Student: The target is a CdiI immunity protein domain-containing protein from Cyanophyceae.

Target sequence: MENNIKIEEAIKQEFGCYYLAEELEEGWEDYLPQMAEHSAFRLRDRLEKHNSITDLIQLLQNARNNPDHPIVQLICEQTLIDWVDEPEDWQILQTLLDMIVVNLKQEAD

Starting minibinder: QELDFEELEGTREEVVNEIQEYAKENGFTATISVIKKILFVKLISKEDGRVAYIAIRLDDDGNVAFVQYSSPRKAQ

A model of the two together, with the target as the first chain:
């Protein structure tokens, strides 16, 4: 419960200041690996001392499979993008979350 | 030295120069990728190899709208 609150705060900070739709909309596919590497690093920096990285990974994996997931809603709110409205946008978010998870797992090992 | 990019201002070129000067003065190697309105900055400490990742978004006037960064930590 407390870990979920800290995880939600970290996601809010990461996406809210960084991923505004109109600034990242065009050509996002080319940026995804770099975005994911950077975001995973910052998320780990915020959450590692709270022993929350495993919970973060599981949450992101669940969210990428469920467009109604509360974390997807949070990301849409923070980025001002309706990621779930168009299939192309949803696929981009799914890919970004998958890449973040890959980066988090590489450092967790 | 603590990373302090919260007071960055200026055009894209001015901000890139400030980051490069900061890195030089503080013993970092800086790699800067400019993608649309976002600068992706990777700093590597020459002293101990720790890495910091910074994202800087510019507004429509070319000024820094926000800075987001990690603390330096060991890279894999």
């Amino acid at each position: 419960m407390e870990n979920n609150i800290k995880i939600e705060e970290a996601i809010k900070q990461e996406f809210g200041c960084y991923y505004l739709a109109e600034e990242l909309e065009e050509g996002w596919e080319d940026y995804l690996p770099q975005m994911a590497e950077h975001s995973a690093f910052r998320l780990r920096d915020r959450l590692e001392k709270h022993n929350s990285i495993t919970d973060l990974i599981q949450l992101l994996q669940n969210a990428r499979n469920n467009p109604d997931h509360p974390i997807v809603q949070l990301i849409c709110e923070q980025t001002l993008i309706d990621w779930v409205d168009e299939p192309e946008d949803w696929q981009i978010l799914q890919t970004l979350l998958d890449m973040i998870v890959v980066n988090l797992k590489q450092e967790a090992d | 030295q603590e990373l302090d990019f919260e007071e960055l201002e200026g055009t894209r070129e001015e901000v890139v120069n400030e980051i490069q000067e900061y890195a030089k003065e503080n013993g970092f190697t800086a790699t800067i990728s400019v993608i649309k309105k976002i600068l992706f900055v990777k700093l590597i400490s020459k002293e101990d190899g720790r890495v910091a990742y910074i994202a800087i978004r510019l507004d429509d006037d070319g000024n820094v709208a926000f800075v987001q960064y990690s603390s330096p930590r060991k890279a894999q």

All structures and changes in binding here are computed, not measured.

Does the binder's Phe66→Ala variant show enhanced predicted affinity over the starting design?

Tutor: No, comparable. The mutation removes an aromatic ring from strand 4, but neither version docks convincingly, so we learn little about the position. The starting sequence remains the working design.

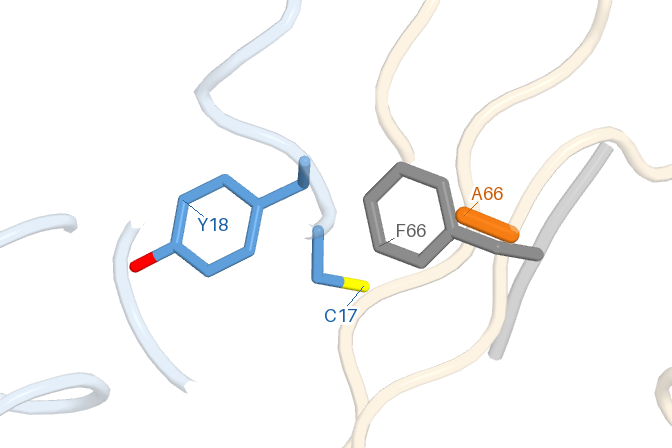
Phe66→Ala near the target's Cys17 and Tyr18, with the old side chain gray, the new one orange and target residues blue. Here and below, any dashes link polar atoms that lie close in one sampled model; only those that persist from model to model count as bonds in the text.

Student: Would Phe40→Glu be worth keeping for binding purposes?

Tutor: Not especially; predicted binding barely changes. With either a ring or an acid at this strand 2 position, there is no reliable pose to interpret.

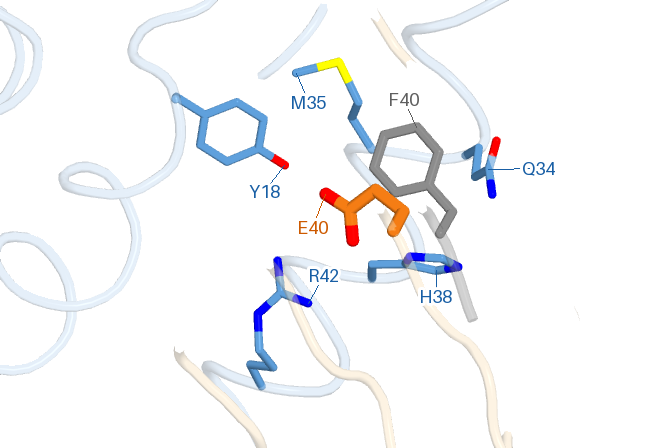
Phe40→Glu near the target's Gln34, Met35 and His38.

Student: How does Ile38→Thr affect the computed favourability of binding?

Tutor: It goes up sharply, and a credible pose emerges. Thr38, on strand 2, packs against the target's Tyr31 and hydrogen-bonds to it. Threonine keeps isoleucine's branched shape while adding a hydroxyl, which probably suits this partly polar spot. The working design now carries Thr38.

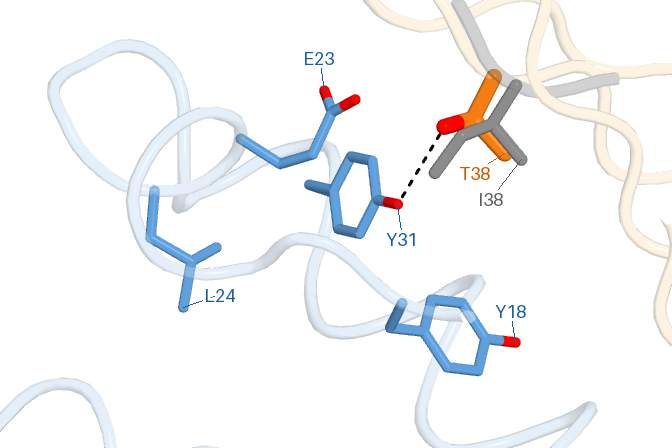
Ile38→Thr near the target's Glu23 and Tyr31.

Student: After Lys37→Arg, does the modelled binder hold the target more or less avidly?

Tutor: Apparently neither. Both residues form a salt bridge from this loop to the target's Glu22, so either positive group seems adequate. Lys37 stays.

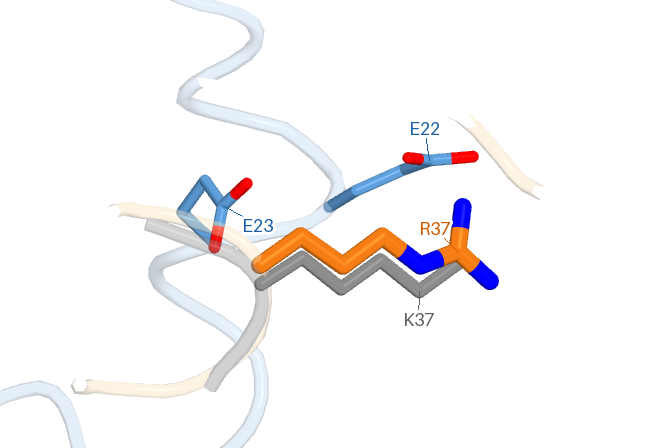
Lys37→Arg near the target's Glu22 and Glu23.

Student: Say whether Phe40→Tyr with Arg57→Gln hurts or helps predicted binding.

Tutor: The pair hurts badly, and the pose becomes uncertain. Phe40 had nestled against the target's Tyr31, Gln34, Met35 and His38. Arg57, on strand 3, had lain against the target's Tyr19 and formed salt bridges with Glu22 and Glu23. A hydroxyl may crowd the first site, and glutamine lacks the charge for the second, but we cannot divide the blame. Neither is kept.

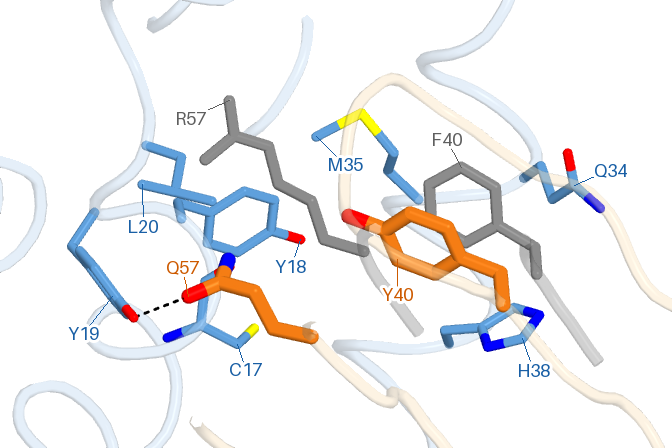
Phe40→Tyr and Arg57→Gln, with target residues including Tyr19, Met35 and His38.

Student: Does Phe40→Leu alone show enhanced predicted affinity over the working design?

Tutor: No, diminished. Of the ring's target partners, leucine retains only Gln34. The binder's Lys36 also loses hydrogen bonds to the target backbone at Glu22 and Glu26, though new contacts form elsewhere. Leucine probably fills the site less well, and Phe40 stays.

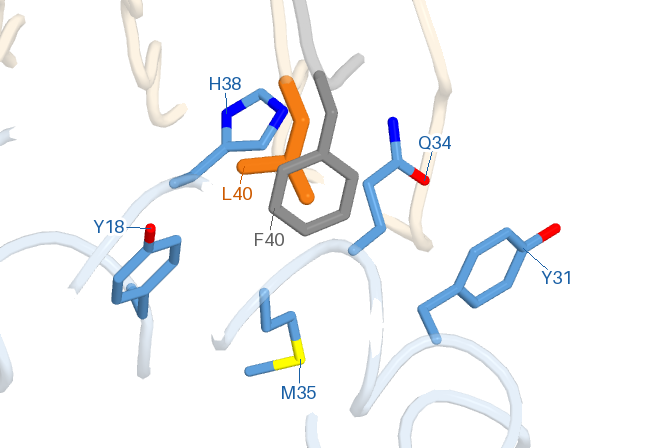
Phe40→Leu near the target's Tyr31, Gln34, Met35 and His38.

Student: Would Tyr53→Met with Ala55→Ser be worth adopting?

Tutor: Yes, predicted binding improves, and both join the working design. On strand 3, Met53 gives up tyrosine's hydrogen bond to the target's Glu37 but still packs against Glu37, His38 and Phe41. Where alanine only grazed the target, Ser55 hydrogen-bonds to its Tyr18 and Arg42. A small hydroxyl plausibly suits that polar patch, though either mutation could supply the gain.

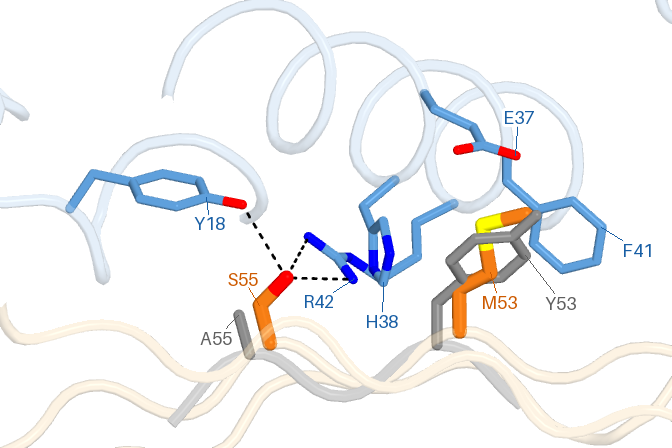
Tyr53→Met and Ala55→Ser near the target's Tyr18, Glu37, His38, Phe41 and Arg42.

Student: What does Pro72→Leu do to the computed favourability of binding?

Tutor: It goes up, so Leu72 is carried forward. Neither residue makes a lasting target contact, but the binder's neighbouring Ser71 gains hydrogen bonds to the target's Asp45, and Thr38 gains one to Glu23. Others disappear, including Ser55's to Tyr18. Removing proline's backbone constraint may let the loop settle against the target.

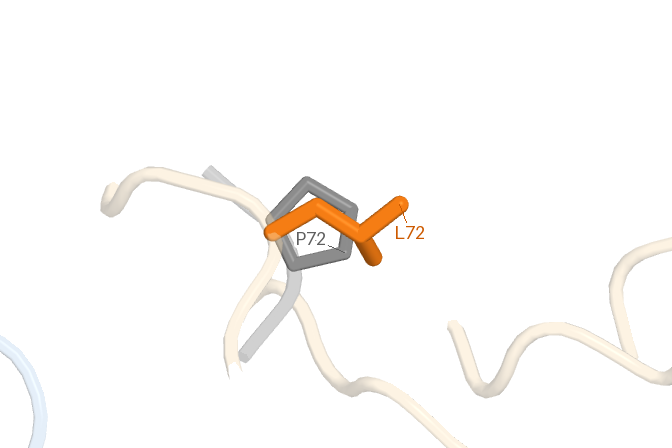
Pro72→Leu, with no target residue close enough to be drawn.

Student: After Phe40→Leu with Phe66→Ala, is modelled binding more or less avid?

Tutor: Much less avid, it seems. Leu40 loses the target's Tyr31, and Ala66 scarcely reaches Cys17, against which Phe66 had packed. Leucine alone was unfavourable in an earlier design, so the larger drop hints that Phe66 matters too, without establishing it. Both rings stay.

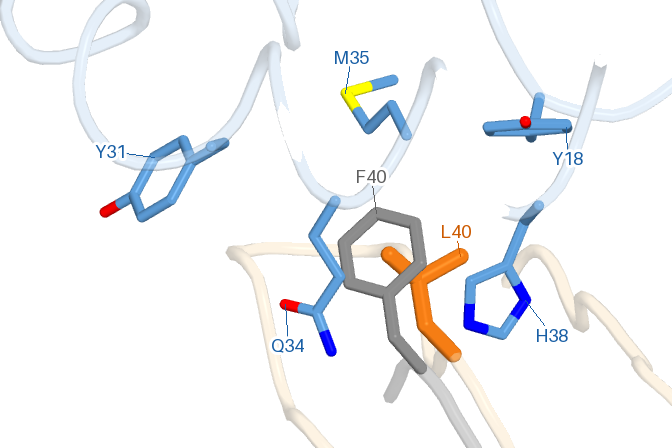
Phe40→Leu near the target's Tyr31, Gln34, Met35 and His38.

Student: Does Ile54→Val with Ser55→Ala hurt or help?

Tutor: It hurts predicted binding, and both are dropped. Position 54 only brushes the target with either residue. Ser55 hydrogen-bonds to the target's His38 and Arg42 in the working design, which alanine's side chain cannot do. That is the likelier cause, though valine may contribute.

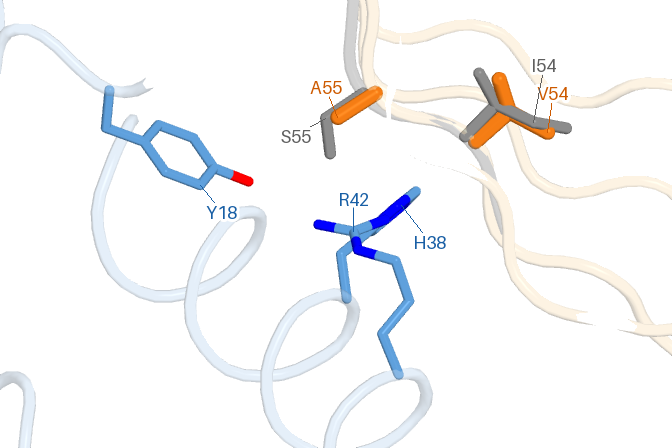
Ile54→Val and Ser55→Ala near the target's Tyr18, His38 and Arg42.

Student: Does the variant with Met53→Phe and Lys74→Glu show enhanced predicted affinity?

Tutor: No, diminished, so neither is adopted. Phe53 has methionine's target partners, Glu37, His38 and Phe41, and loop position 74 has no stable contact either way. The binder's Gln68 loses a hydrogen bond to the target's Glu14 backbone. A stiffer ring, or added negative charge near an acidic target, could be responsible; the contacts don't settle it.

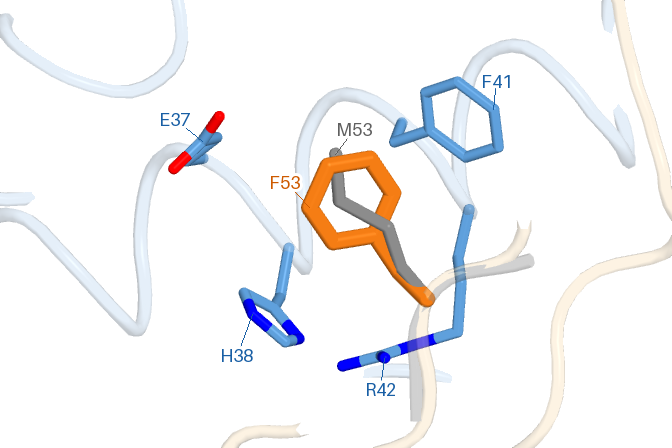
Met53→Phe near the target's Glu37, His38, Phe41 and Arg42.

Student: Would Phe40→Trp be worth keeping?

Tutor: No, predicted binding declines. Tryptophan keeps the target's Met35 and His38 and reaches Tyr18, but loses Tyr31 and Gln34. The binder's Thr38 also loses its hold on Tyr31. The bigger ring seems to disturb the neighbouring fit.

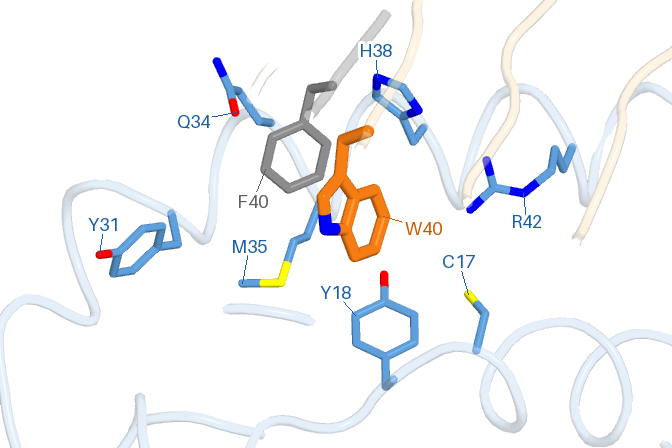
Phe40→Trp near the target's Tyr18, Tyr31, Met35 and His38.

Student: How do Phe40→Val and Ser70→Leu together affect the computed favourability of binding?

Tutor: It falls steeply, leaving no trustworthy pose, and both are discarded. Valine is probably too short to replace the ring, while leucine may crowd the loop where Ser70 rested against the target's Phe41 and Asp45. Either could be the main problem.

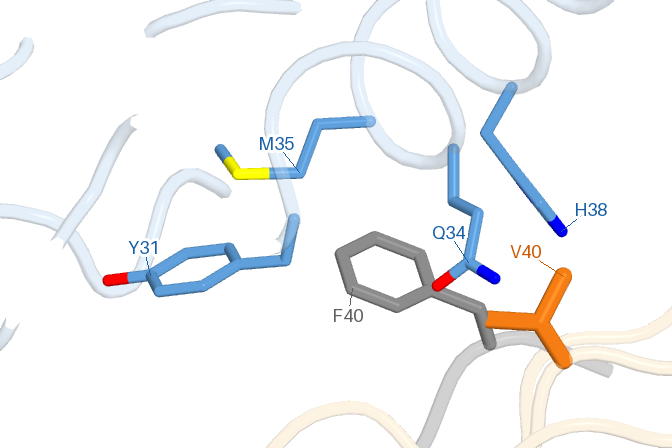
Phe40→Val near the target's Tyr31, Gln34, Met35 and His38.

Student: With Lys37→Arg in the present working design, is modelled binding more or less avid?

Tutor: Apparently neither. The salt bridge to the target's Glu22 persists, as does a hydrogen bond from the binder's backbone to Glu23. Arginine offers no evident advantage, so lysine remains.

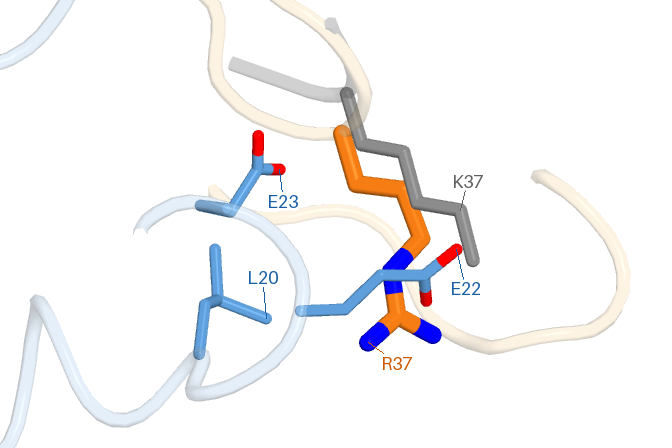
Lys37→Arg near the target's Leu20, Glu22 and Glu23.

Student: Say whether Val41→Leu hurts or helps.

Tutor: Neither, in the prediction. Both strand 2 residues only skim the target's His38, so the extra carbon probably has little to bind. Val41 stays.

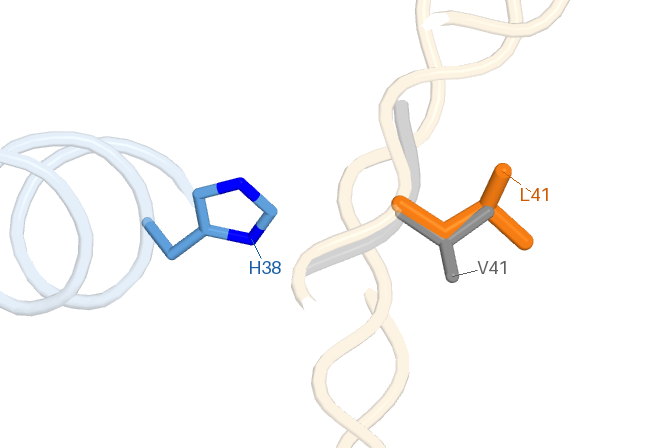
Val41→Leu near the target's His38.

Student: Does Ser55→Lys show enhanced predicted affinity?

Tutor: No, greatly diminished. The hydrogen bonds to the target's His38 and Arg42 vanish, and lysine makes only glancing contact with Arg42. A long, positive side chain probably fits poorly beside that arginine, despite the target's overall acidity. Ser55 stays.

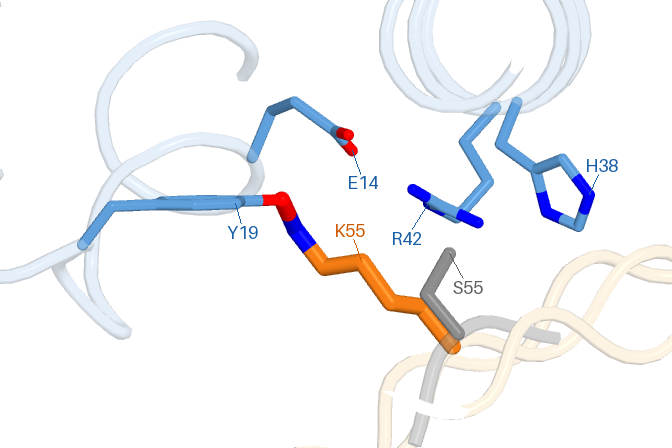
Ser55→Lys near the target's His38 and Arg42.

Student: Would Gln68→Leu with Lys74→Arg be worth adopting?

Tutor: Not especially; predicted binding barely changes, and neither is kept. On strand 4, Leu68 forfeits glutamine's hydrogen bonds to the target backbone at Gln13 and Glu14, but adds Tyr18 to its packing against Glu14 and Arg42. Arg74 just grazes the target's Phe41. New packing may offset the lost bonds.

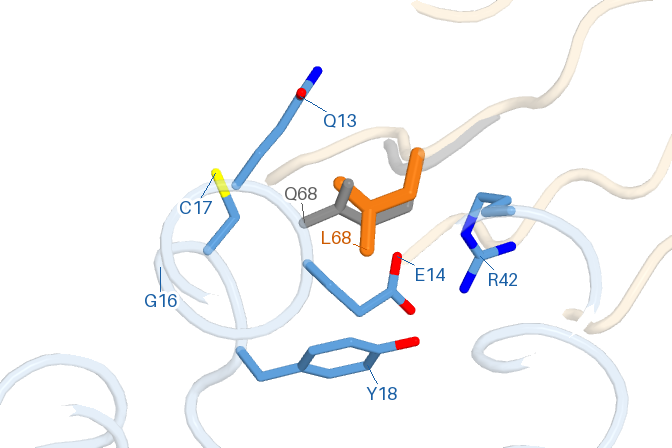
Gln68→Leu near the target's Gln13, Glu14, Tyr18 and Arg42.

Student: How is the computed favourability of binding affected by Ser33→Thr with Ile35→Tyr?

Tutor: It is essentially unaffected, so both are left out. On strand 1, position 33 remains at the fringe of the target's Gln34. Tyr35 keeps isoleucine's contact with the target's Tyr31 and exchanges Gln34 for Glu23, apparently an even trade.

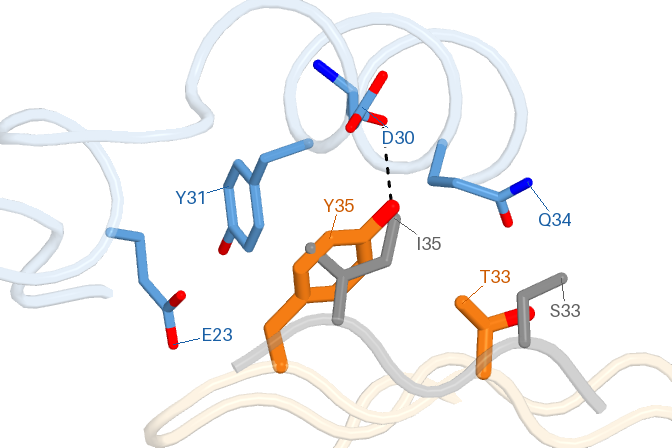
Ser33→Thr and Ile35→Tyr near the target's Glu23, Tyr31 and Gln34.

Student: Which design comes out best overall?

Tutor: The one carrying Ile38→Thr, Tyr53→Met, Ala55→Ser and Pro72→Leu. It has a confident modelled interface and is predicted to bind far better than the start.

Final sequence: QELDFEELEGTREEVVNEIQEYAKENGFTATISVIKKTLFVKLISKEDGRVAMISIRLDDDGNVAFVQYSSLRKAQ

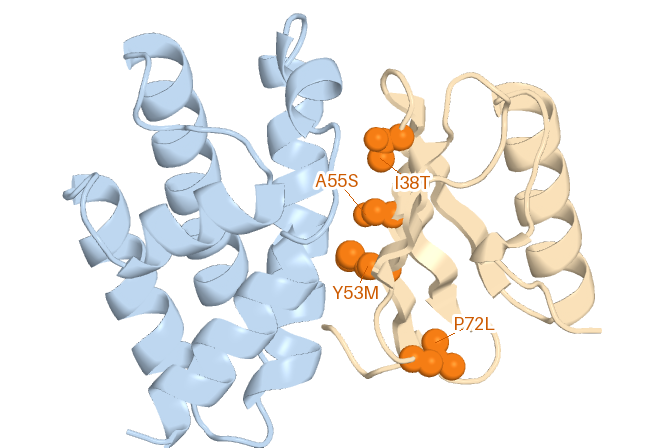
The final complex, with the target pale blue, the binder pale orange and the changed side chains as orange spheres.

Student: What does this target want from a binder?

Tutor: The predictions favour threonine at binder position 38, bonding to the target's Tyr31 and Glu23, and phenylalanine at 40, fitted against Tyr31, Gln34, Met35 and His38. They favour a small polar residue at 55, facing His38 and Arg42, and leucine over proline at 72, beside the loop residues that meet Asp45.

The model also pairs the binder's Lys37 and Arg57 with the acidic patch at Glu22 and Glu23, and its Arg73 with Asp45 and Glu48. The binder's Met53 covers the target's Phe41, and its Phe66 covers Cys17. The individual worth of these contacts is less certain.

The predictions argue against shrinking or enlarging the binder's Phe40, or placing lysine at 55. Losing the hydroxyl at 55 or the charge at 57 also looks risky, although each loss came with another mutation.